# Side-chain replacements in a minibinder against uracil phosphoribosyltransferase

The target was uracil phosphoribosyltransferase.

Target sequence: MPIEDRDDAHVITHALAKHTLSELRSDETDQVAFRNGLVELGRLCGYEIIDGMMDTEYVSITTPLAETTGEVVKGLDDVVIVNVLRAATPFVEGLVEAFPHARQGVISAGRDEAAGMNEDGEFPITVDYVKLPDIDADDTVIVADPILATGSTMVAVLEEVLEQGTPERLVVLSAVSAPPGLARVNDSIPSADVLTVSVDERLDEDGYIVPGVGDAGDRAFGT

Starting binder sequence: MILAKIRRSMYARDDDGNEYFLFLGRFFDGYLASFIQNGFDGDPIGVILDEDQLDELEDIQEDFEDDLETEDPDDALEDWKDDVEDHLEEAAQ

Structure prediction before any mutation:
């Protein structure tokens, strides 16, 4: 079964998804290969969302030769994909290949350094750009970020999404997640389902996932 | 200069570290074009384009790619930035 349930996440276990993630982890994977790997992984994860989370139904079909019935996926026209800039962009492009009729939104968020660090050494999150389509109760919303580390950015993003409307299904999709980020999302937005290819061991003192993939934005864009 | 084209979206970073992100995505009744400069410090432009306006933006993208083959990359990037901003601002009216 390509999706395995944990208490705090749904883990994508498709062999090719794990293979692609292993390529992303390698420090020998260059910038172009890293971006292409994220596109591949986004597409694979999109297929797993369809197969594992979306309902099907049977409909009547007229072929050139006969009448028959066929199985179709319900709600493919009611998908919204939210791109959490910057690193998520190739990941989202892969998702769009799996959901070619999805509407897309963009959110830019980052640390509010002017507010200063809190007692845990973290900056508050500022959401400084939001462009989302209307979201209604028939929609499946996929919020994509290849990295779910502390969860602070993701919670801020999910709050913006939920201000736009309440979907039938709210999915957080990541490639690698850390236990603190999973906990924060589940505690703060219990209506969200987190899907990830890997739950990694821990965060380091700078908030990077270990073993992780490094800084996904820097790796994808060469910064 | 760093340039990354991701389907219809484009990311660029000049030698001074300025970042430019043009995102294109399907929207309910058109196409969302978002132009974001330097992340949190930029003046983002987001507009819903109709099909003709999308075609014009794609022409701007093609001109940029052509200009990079024949012109100084910094000049081509500056022209592209100005053309994208002008087009999106006009479309927003």
């Amino acid at each position: 079964m390509p999706i395995e349930d944990r208490d705090d996440a749904h883990v994508i276990t498709h062999a090719l998804a794990k293979h692609t993630l292993s390529e992303l982890r390698s420090d020998e994977t260059d910038q172009v290969a890293f971006r292409n790997g994220l596109v591949e992984l986004g597409r694979l994860c999109g297929y797993e969302i369809i197969d594992g989370m979306m309902d099907t139904e049977y409909v009547s079909i007229t072929t050139p030769l006969a009448e028959t019935t066929g199985e179709v996926v319900k709600g493919l026209d009611d998908v919204v994909i939210v791109n959490v800039l910057r690193a998520a962009t190739p990941f989202v492009e892969g998702l769009v290949e799996a959901f070619p009729h999805a509407r897309q939104g963009v959110i830019s968020a980052g640390r509010d350094e002017a507010a200063g660090m809190n007692e845990d050494g973290e900056f508050p999150i500022t959401v400084d750009y939001v462009k989302l389509p209307d979201i209604d109760a028939d929609d499946t919303v996929i919020v994509a970020d290849p990295i779910l580390a502390t969860g602070s950015t993701m919670v801020a993003v999910l709050e913006e999404v939920l201000e736009q409307g309440t979907p039938e299904r709210l999915v957080v999709l990541s490639a690698v997640s850390a236990p603190p980020g999973l906990a924060r999302v589940n505690d703060s937005i219990p209506s969200a389902d987190v899907l990830t290819v890997s739950v990694d061991e821990r965060l380091d003192e700078d908030g990077y996932i270990v073993p992780g993939v490094g800084d996904a934005g820097d790796r994808a864009f060469g910064t | 200069m760093i340039l990354a084209k991701i389907r219809r979206s484009m990311y660029a970073r000049d030698d001074d570290g300025n970042e430019y992100f043009l995102f294109l995505g399907r929207f309910f009744d058109g196409y969302l074009a978002s132009f974001i400069q330097n992340g949190f410090d930029g003046d983002p432009i987001g507009v819903i384009l109709d099909e003709d306006q999308l075609d014009e933006l794609e022409d701007i993208q093609e001109d940029f790619e052509d200009d990079l083959e024949t012109e100084d990359p910094d000049d081509a990037l500056e022209d592209w930035k100005d053309d994208v901003e002008d087009h999106l601002e006009e479309a927003a009216q």

All structures and effects on binding were computed from a model's assessment of the interface, and none was measured.

## 1. Phe27 to Trp

Phe27, in a binder loop, rested against Leu132 and Pro133 in a target loop. With Trp in its place, computed binding went up, and this candidate became the parent for subsequent replacements. The indole kept both contacts and also reached target Lys131, so its larger surface probably covered the loop better. Elsewhere, binder Arg26 gained a backbone hydrogen bond to target Gln104, while binder Phe40 lost some packing.

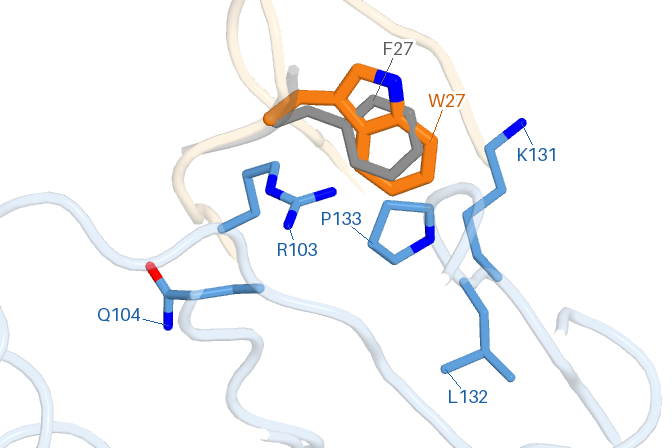
Phe27 to Trp, with the old side chain in gray, the new one in orange, and target residues including Lys131, Leu132 and Pro133 in blue. Dashes in these pictures mark polar contacts in a single prediction; the discussion ignores those that don't recur across predictions.

## 2. Phe28 to Asn

The neighboring loop residue, Phe28, lay against target Arg103. The Asn candidate came out ahead in the prediction and was carried forward. Asn28 only grazed Arg103 in this model, so added contact did not explain the gain. A small amide may have suited these charged surroundings better than a hydrophobic ring.

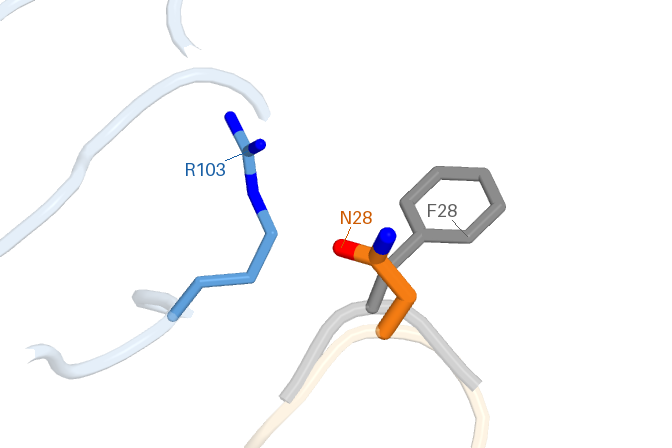
Phe28 to Asn beside target Arg103.

## 3. Gly25 to Leu

Gly25, in the binder's third strand, made only marginal contact with target Gln104. The predicted effect of Leu was negative, and Gly was retained. Leu25 packed against target Gln104 and Val106, but binder Phe21 and Phe23 changed partners, with Phe23 leaving target Asn83 and Gln104. The added bulk may have disturbed the fit of the strand.

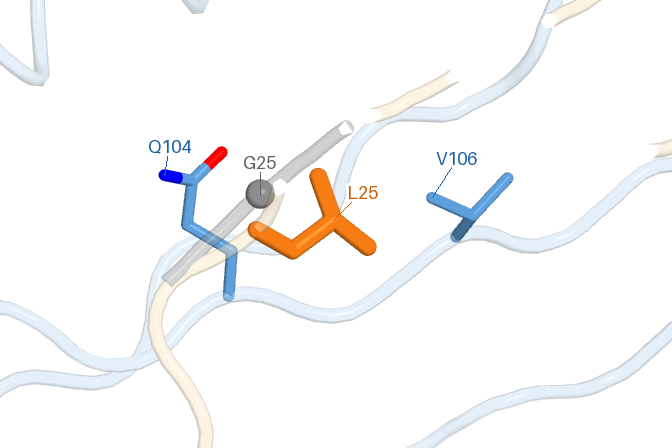
Gly25 to Leu with target Gln104 and Val106.

## 4. Pro44 to Met

Binder loop residue Pro44 sat against target Tyr129. Replacing it with Met left computed binding essentially unchanged, and the parent was kept. Met44 touched target Asp128 as well as Tyr129, and binder Leu32 and Phe40 also gained contacts. The extra packing brought no evident benefit, perhaps because a flexible residue had replaced a rigid one.

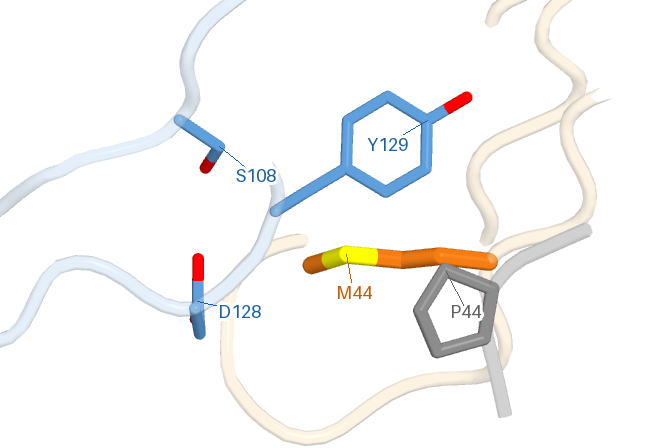
Pro44 to Met near target Ser108, Asp128 and Tyr129.

## 5. Tyr11 to Gln

From the binder's second strand, Tyr11 hydrogen-bonded to target Arg86 and packed against both Arg86 and Phe221. The Gln candidate fell behind in the prediction and was set aside. Gln11 still touched Phe221 but no longer engaged Arg86, and binder Arg26 lost a backbone hydrogen bond to target Gln104. Although Gln can form hydrogen bonds, it apparently lacked the reach and rigidity to span both partners of the tyrosine.

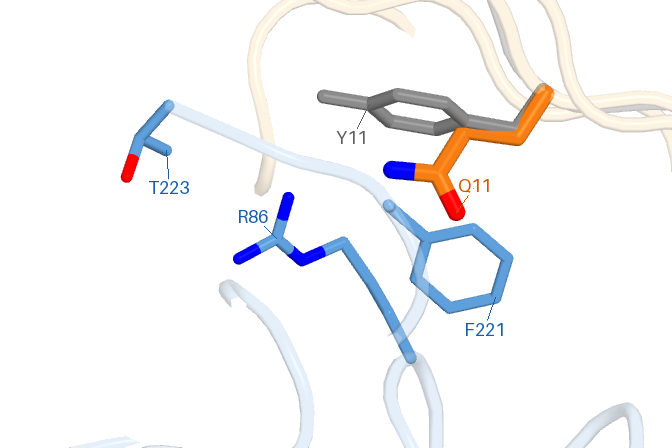
Tyr11 to Gln among target Arg86, Phe221 and Thr223.

## 6. Arg26 to Pro

Arg26, in the binder's third strand, contacted target His101 and paired backbone to backbone with target Gln104. Computed binding went down with Pro, so Arg stayed. Pro26 preserved that pairing and packed against Gln104, but lost His101 and a further backbone hydrogen bond to Gln104. Proline has no amide hydrogen to donate, which probably made it a poor fit beside a target strand.

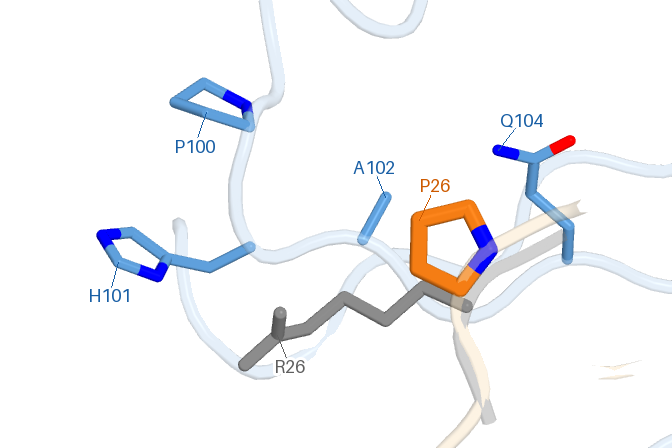
Arg26 to Pro with target Pro100, His101, Ala102 and Gln104.

## 7. Arg7 to Gly

Arg7, in a binder loop, leaned on Glu93 in a target helix. Replacement with Gly had a positive predicted effect, making this candidate the new parent. Gly7 scarcely reached Glu93, and the contacts alone did not account for the result. The backbone freedom of glycine may have eased the turn next to binder Ile6, which packed against the target's helices.

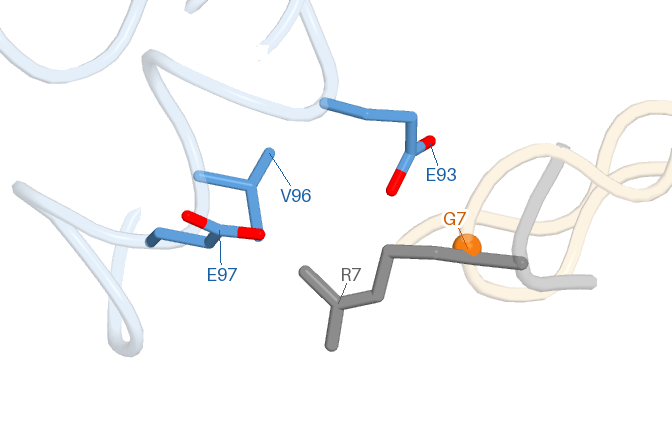
Arg7 to Gly facing target Glu93, Val96 and Glu97.

## 8. Trp27 to Phe and Ser34 to Leu

This candidate combined two replacements. In the parent, Trp27 covered target Lys131, Leu132 and Pro133, while Ser34, in the fourth strand, touched and hydrogen-bonded to target Tyr129. The pair came out far behind in the prediction and was not adopted. The binder could not be placed reliably on the target, so no new contacts could be read. This candidate alone could not show which replacement was responsible.

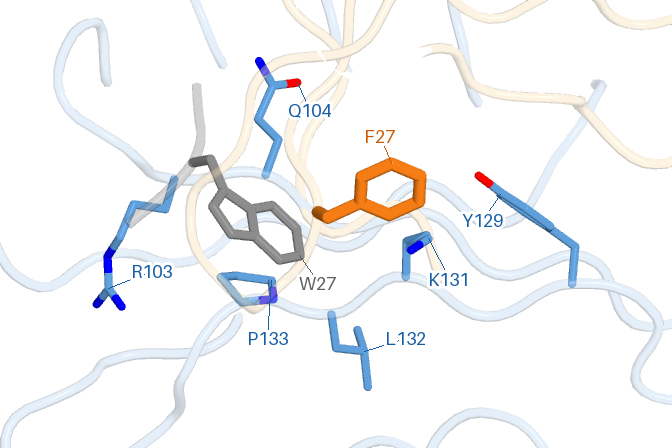
Trp27 to Phe, overlaid on the parent's pose, with target Tyr129, Lys131, Leu132 and Pro133.

## 9. Ser34 to Leu

Binder Ser34, the hydrogen-bond partner of target Tyr129, was next changed to Leu with Trp27 left in place. Computed binding dropped sharply, and the parent stood. Again no dependable bound arrangement emerged, showing that Leu34 was sufficient for a large loss. Leucine lacks the hydroxyl for that bond and was probably too bulky to fit against the tyrosine.

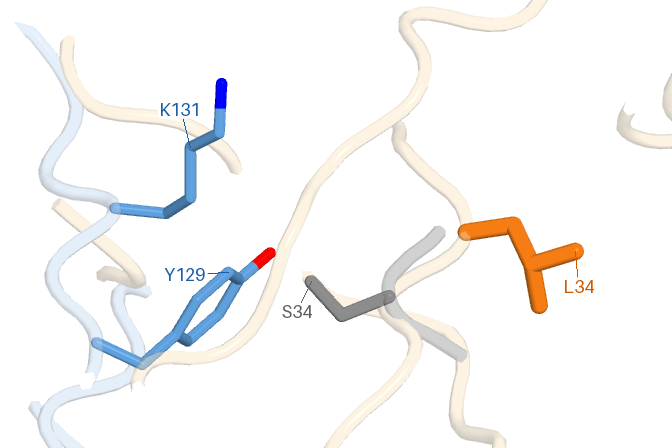
Ser34 to Leu, superimposed on the parent's pose, beside target Tyr129 and Lys131.

## 10. Gly46 to Asp

Gly46, in the binder's fifth strand, lay just within reach of target Tyr129 and Lys131. The Asp candidate finished about level in the prediction and was not taken forward. Asp46 formed a hydrogen bond to Tyr129 and a salt bridge with Lys131, and binder Asn28 gained a hydrogen bond to target Asp134. The cost of stripping water from the carboxylate may have offset these interactions.

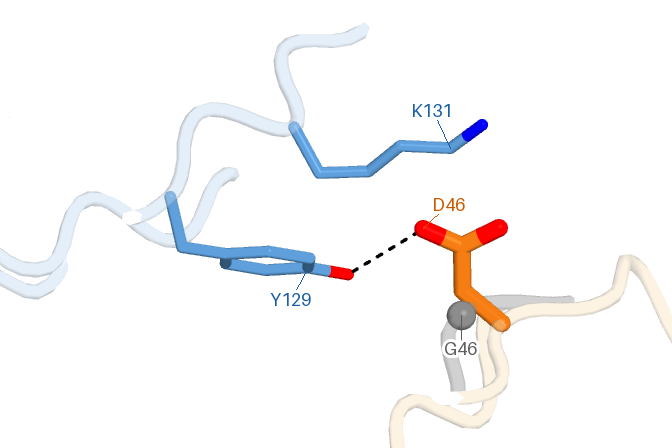
Gly46 to Asp with target Tyr129 and Lys131.

## 11. Gly7 to Asp

Gly7 of the parent only brushed target Glu93. The predicted effect of Asp here was strongly negative, and Gly remained. Asp7 pressed against Glu93, bringing two negative charges close together. Repulsion was the likely cause, possibly compounded by the loss of glycine's flexibility.

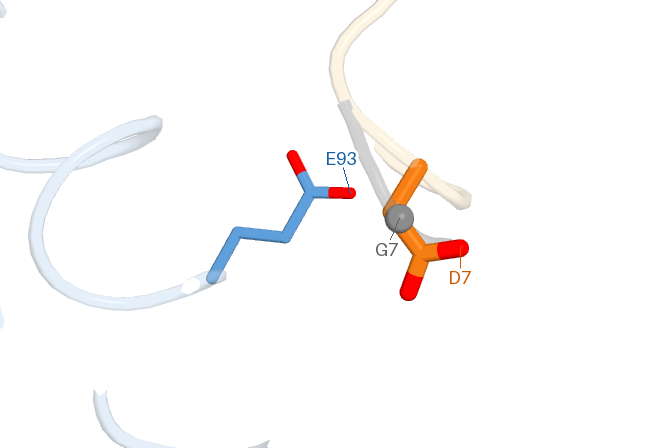
Gly7 to Asp next to target Glu93.

## 12. Trp27 to Met

Binder Trp27 lay across target Lys131, Leu132 and Pro133. With Met, computed binding declined, and the replacement was discarded. Met27 reached the same residues, so the difference was not one of lost partners. A thin, flexible chain presumably covered them less well than a broad, rigid ring.

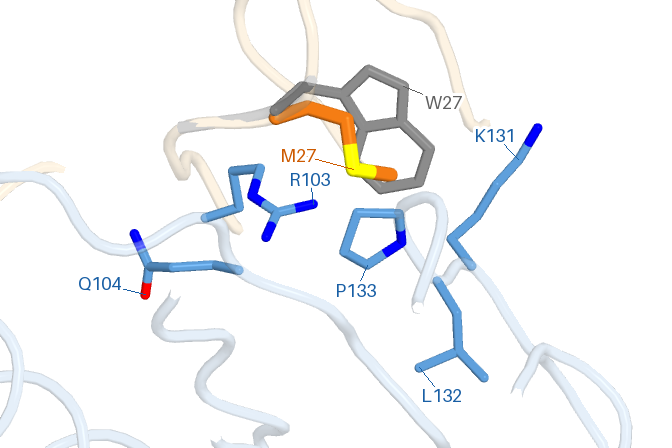
Trp27 to Met against target Lys131, Leu132 and Pro133.

## 13. Asn28 to Tyr

In the current parent's model, Asn28 hydrogen-bonded to target Arg103 and the backbone of Asp134, and packed against Pro133 and Asp134. Tyr came out behind in the prediction, so Asn was kept. Tyr28 preserved both hydrogen bonds, but its packing shifted from Asp134 to Arg103. Binder Ile6 also lost target Arg35, while binder Ile2 gained target Thr223, suggesting that the ring altered how the binder sat.

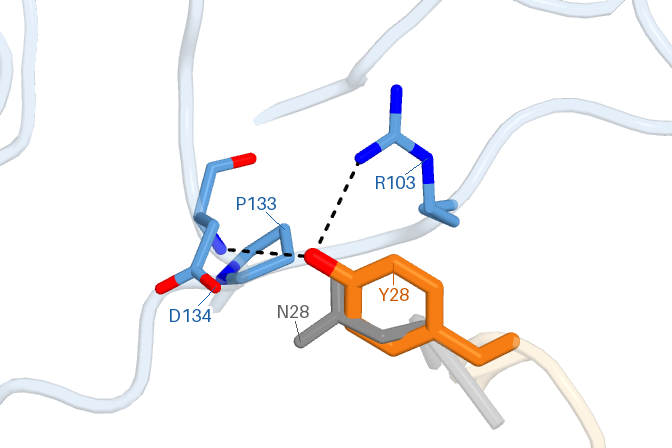
Asn28 to Tyr among target Arg103, Pro133 and Asp134.

## 14. Asn28 to Trp

The same binder residue, which linked target Arg103 and Asp134 and touched Pro133, was then replaced with Trp. The predicted effect was negative, leaving the parent unchanged. Trp28 packed only against Arg103 and made neither hydrogen bond, and the changes at binder Ile2 and Ile6 recurred. Phe, Tyr and Trp had now all trailed Asn, consistent with a site ill suited to aromatic bulk.

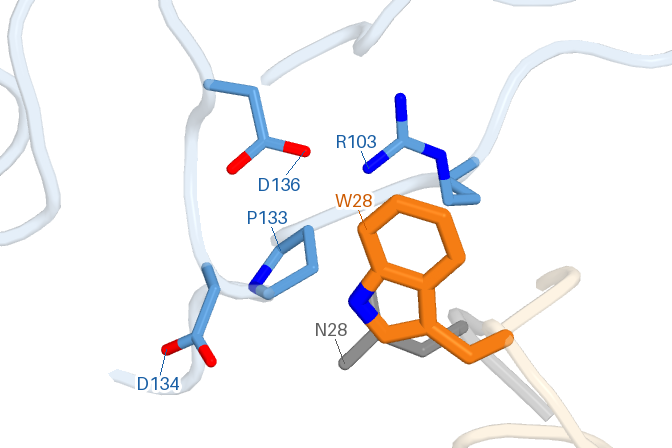
Asn28 to Trp with target Arg103, Pro133, Asp134 and Asp136.

## 15. Phe21 to Thr and Gly46 to Glu

Phe21, in the binder's third strand, nestled against target Leu85 and Thr89, whereas binder Gly46 hardly met target Tyr129 and Lys131. Together the replacements lowered computed binding, and neither was retained. Thr21 had no persistent target contact, while Glu46 hydrogen-bonded to Tyr129 and formed a salt bridge with Lys131. Lost hydrophobic packing at position 21 was a plausible cause, although neither replacement was examined alone.

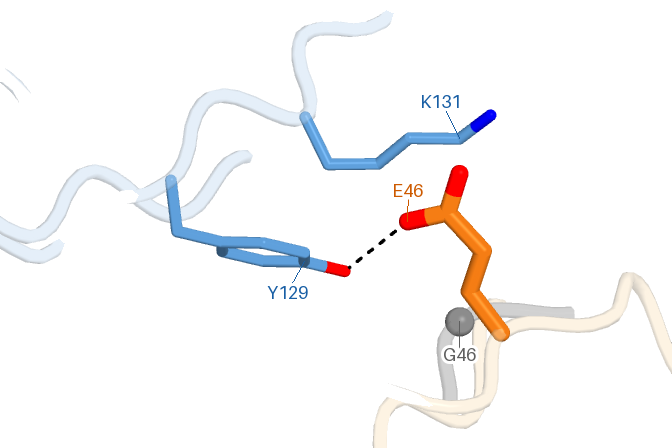
Gly46 to Glu beside target Tyr129 and Lys131.

## 16. Trp27 to Glu

The parent's Trp27 spanned the target loop region from Lys131 to Pro133. Glu put the candidate far behind in the prediction and was rejected. Of those partners, Glu27 kept only Pro133, forming no salt bridge with Lys131, and binder Ile6 lost target Arg35. A carboxylate was probably a poor match for the nonpolar surface of Leu132 and Pro133.

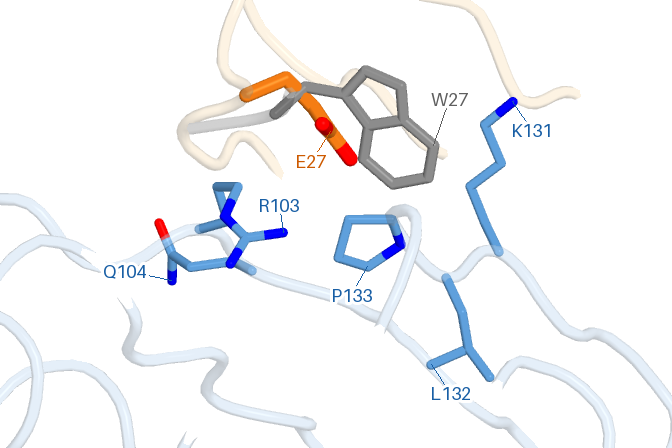
Trp27 to Glu near target Lys131, Leu132 and Pro133.

## 17. Trp27 to Phe and Phe40 to Thr

Two binder loop residues changed together: Trp27, which contacted target Lys131, Leu132 and Pro133, and Phe40, which touched target Asp128. Computed binding went up, and both replacements passed into the parent. Phe27 held Leu132 and Pro133 but not Lys131, and Thr40 made no lasting target contact, so the contacts did not explain the gain. Because Trp had earlier outranked Phe at position 27, the benefit may have come from a smaller, more polar residue at position 40, but no candidate isolated that replacement.

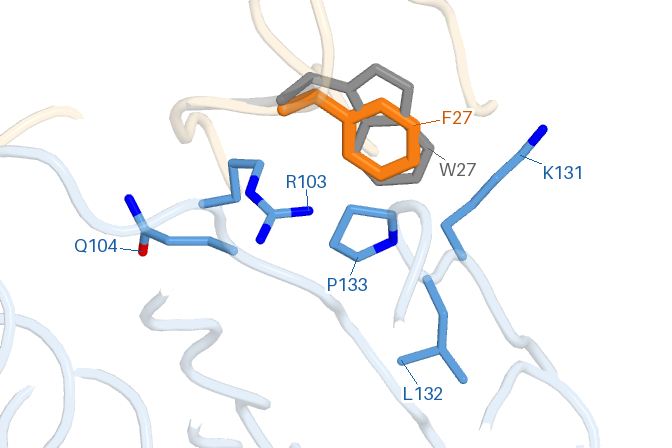
Trp27 to Phe with target Lys131, Leu132 and Pro133.

## 18. Ser34 to Leu

In the parent carrying Phe27 and Thr40, Ser34 still touched and hydrogen-bonded to target Tyr129. Leu had a large negative predicted effect, and Ser was retained. The model again gave no trustworthy placement of the binder, supporting the inference that this site called for a small hydrogen-bonding side chain.

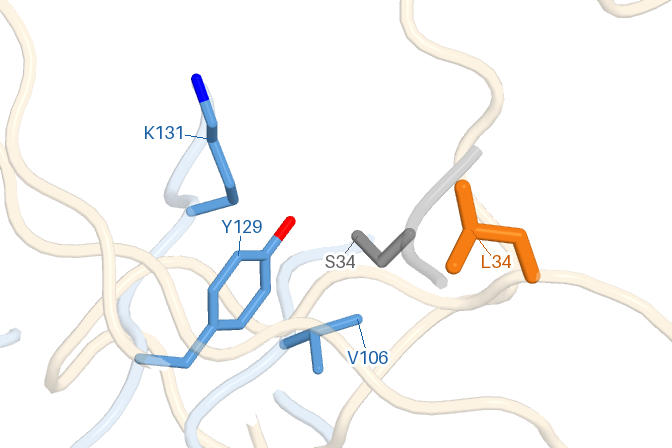
Ser34 to Leu, laid onto the parent's pose, near target Val106, Tyr129 and Lys131.

## Final design and what the predictions favored

Candidate 17 was the best overall and came out far ahead of the starting design in the prediction, with a confidently modelled interface. Its net replacements were Arg7 to Gly, Phe28 to Asn and Phe40 to Thr.

Final binder sequence: MILAKIGRSMYARDDDGNEYFLFLGRFNDGYLASFIQNGTDGDPIGVILDEDQLDELEDIQEDFEDDLETEDPDDALEDWKDDVEDHLEEAAQ

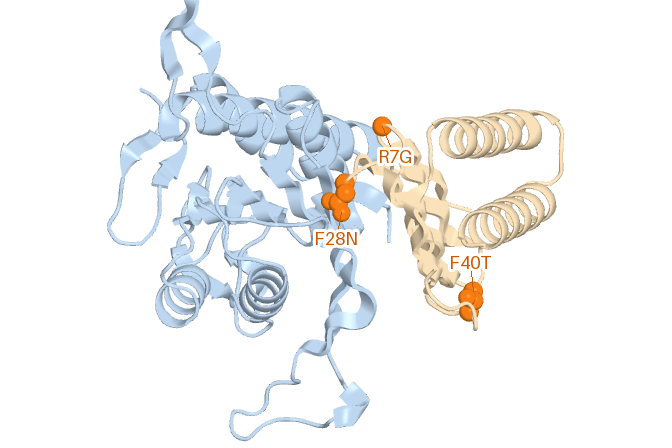
The final complex, with the target in pale blue, the binder in pale orange, and side chains that differ from the start as orange spheres.

Around the target's helices and nearby loops, the predictions favored nonpolar packing bordered by polar contacts. Binder Tyr11 suited target Arg86 and Phe221 better than Gln did, and binder Phe21 covered target Leu85 and Thr89, although it was varied only in a pair. Binder Ala4 and Ile6 packed against target Arg35 and Phe221, and binder Glu19 formed a salt bridge with Arg86, but these positions were never varied.

Along the target's strands and adjoining loops, the favored binder residues were Gly at 25, Arg over Pro at 26, an aromatic ring at 27 against target Leu132 and Pro133, and a compact, polar Asn at 28. Ser34 opposite target Tyr129 was strongly preferred to Leu. Elsewhere in the binder, Gly was favored at 7, and Thr at 40 was supported only together with Phe27.

The predictions argued most strongly against Leu at binder position 34, Asp at 7 beside target Glu93, and Glu at 27. They also disfavored Leu at 25, Met at 27 and aromatic rings at 28. Extra contacts from Met44 or Asp46, even a salt bridge, did not by themselves raise computed binding.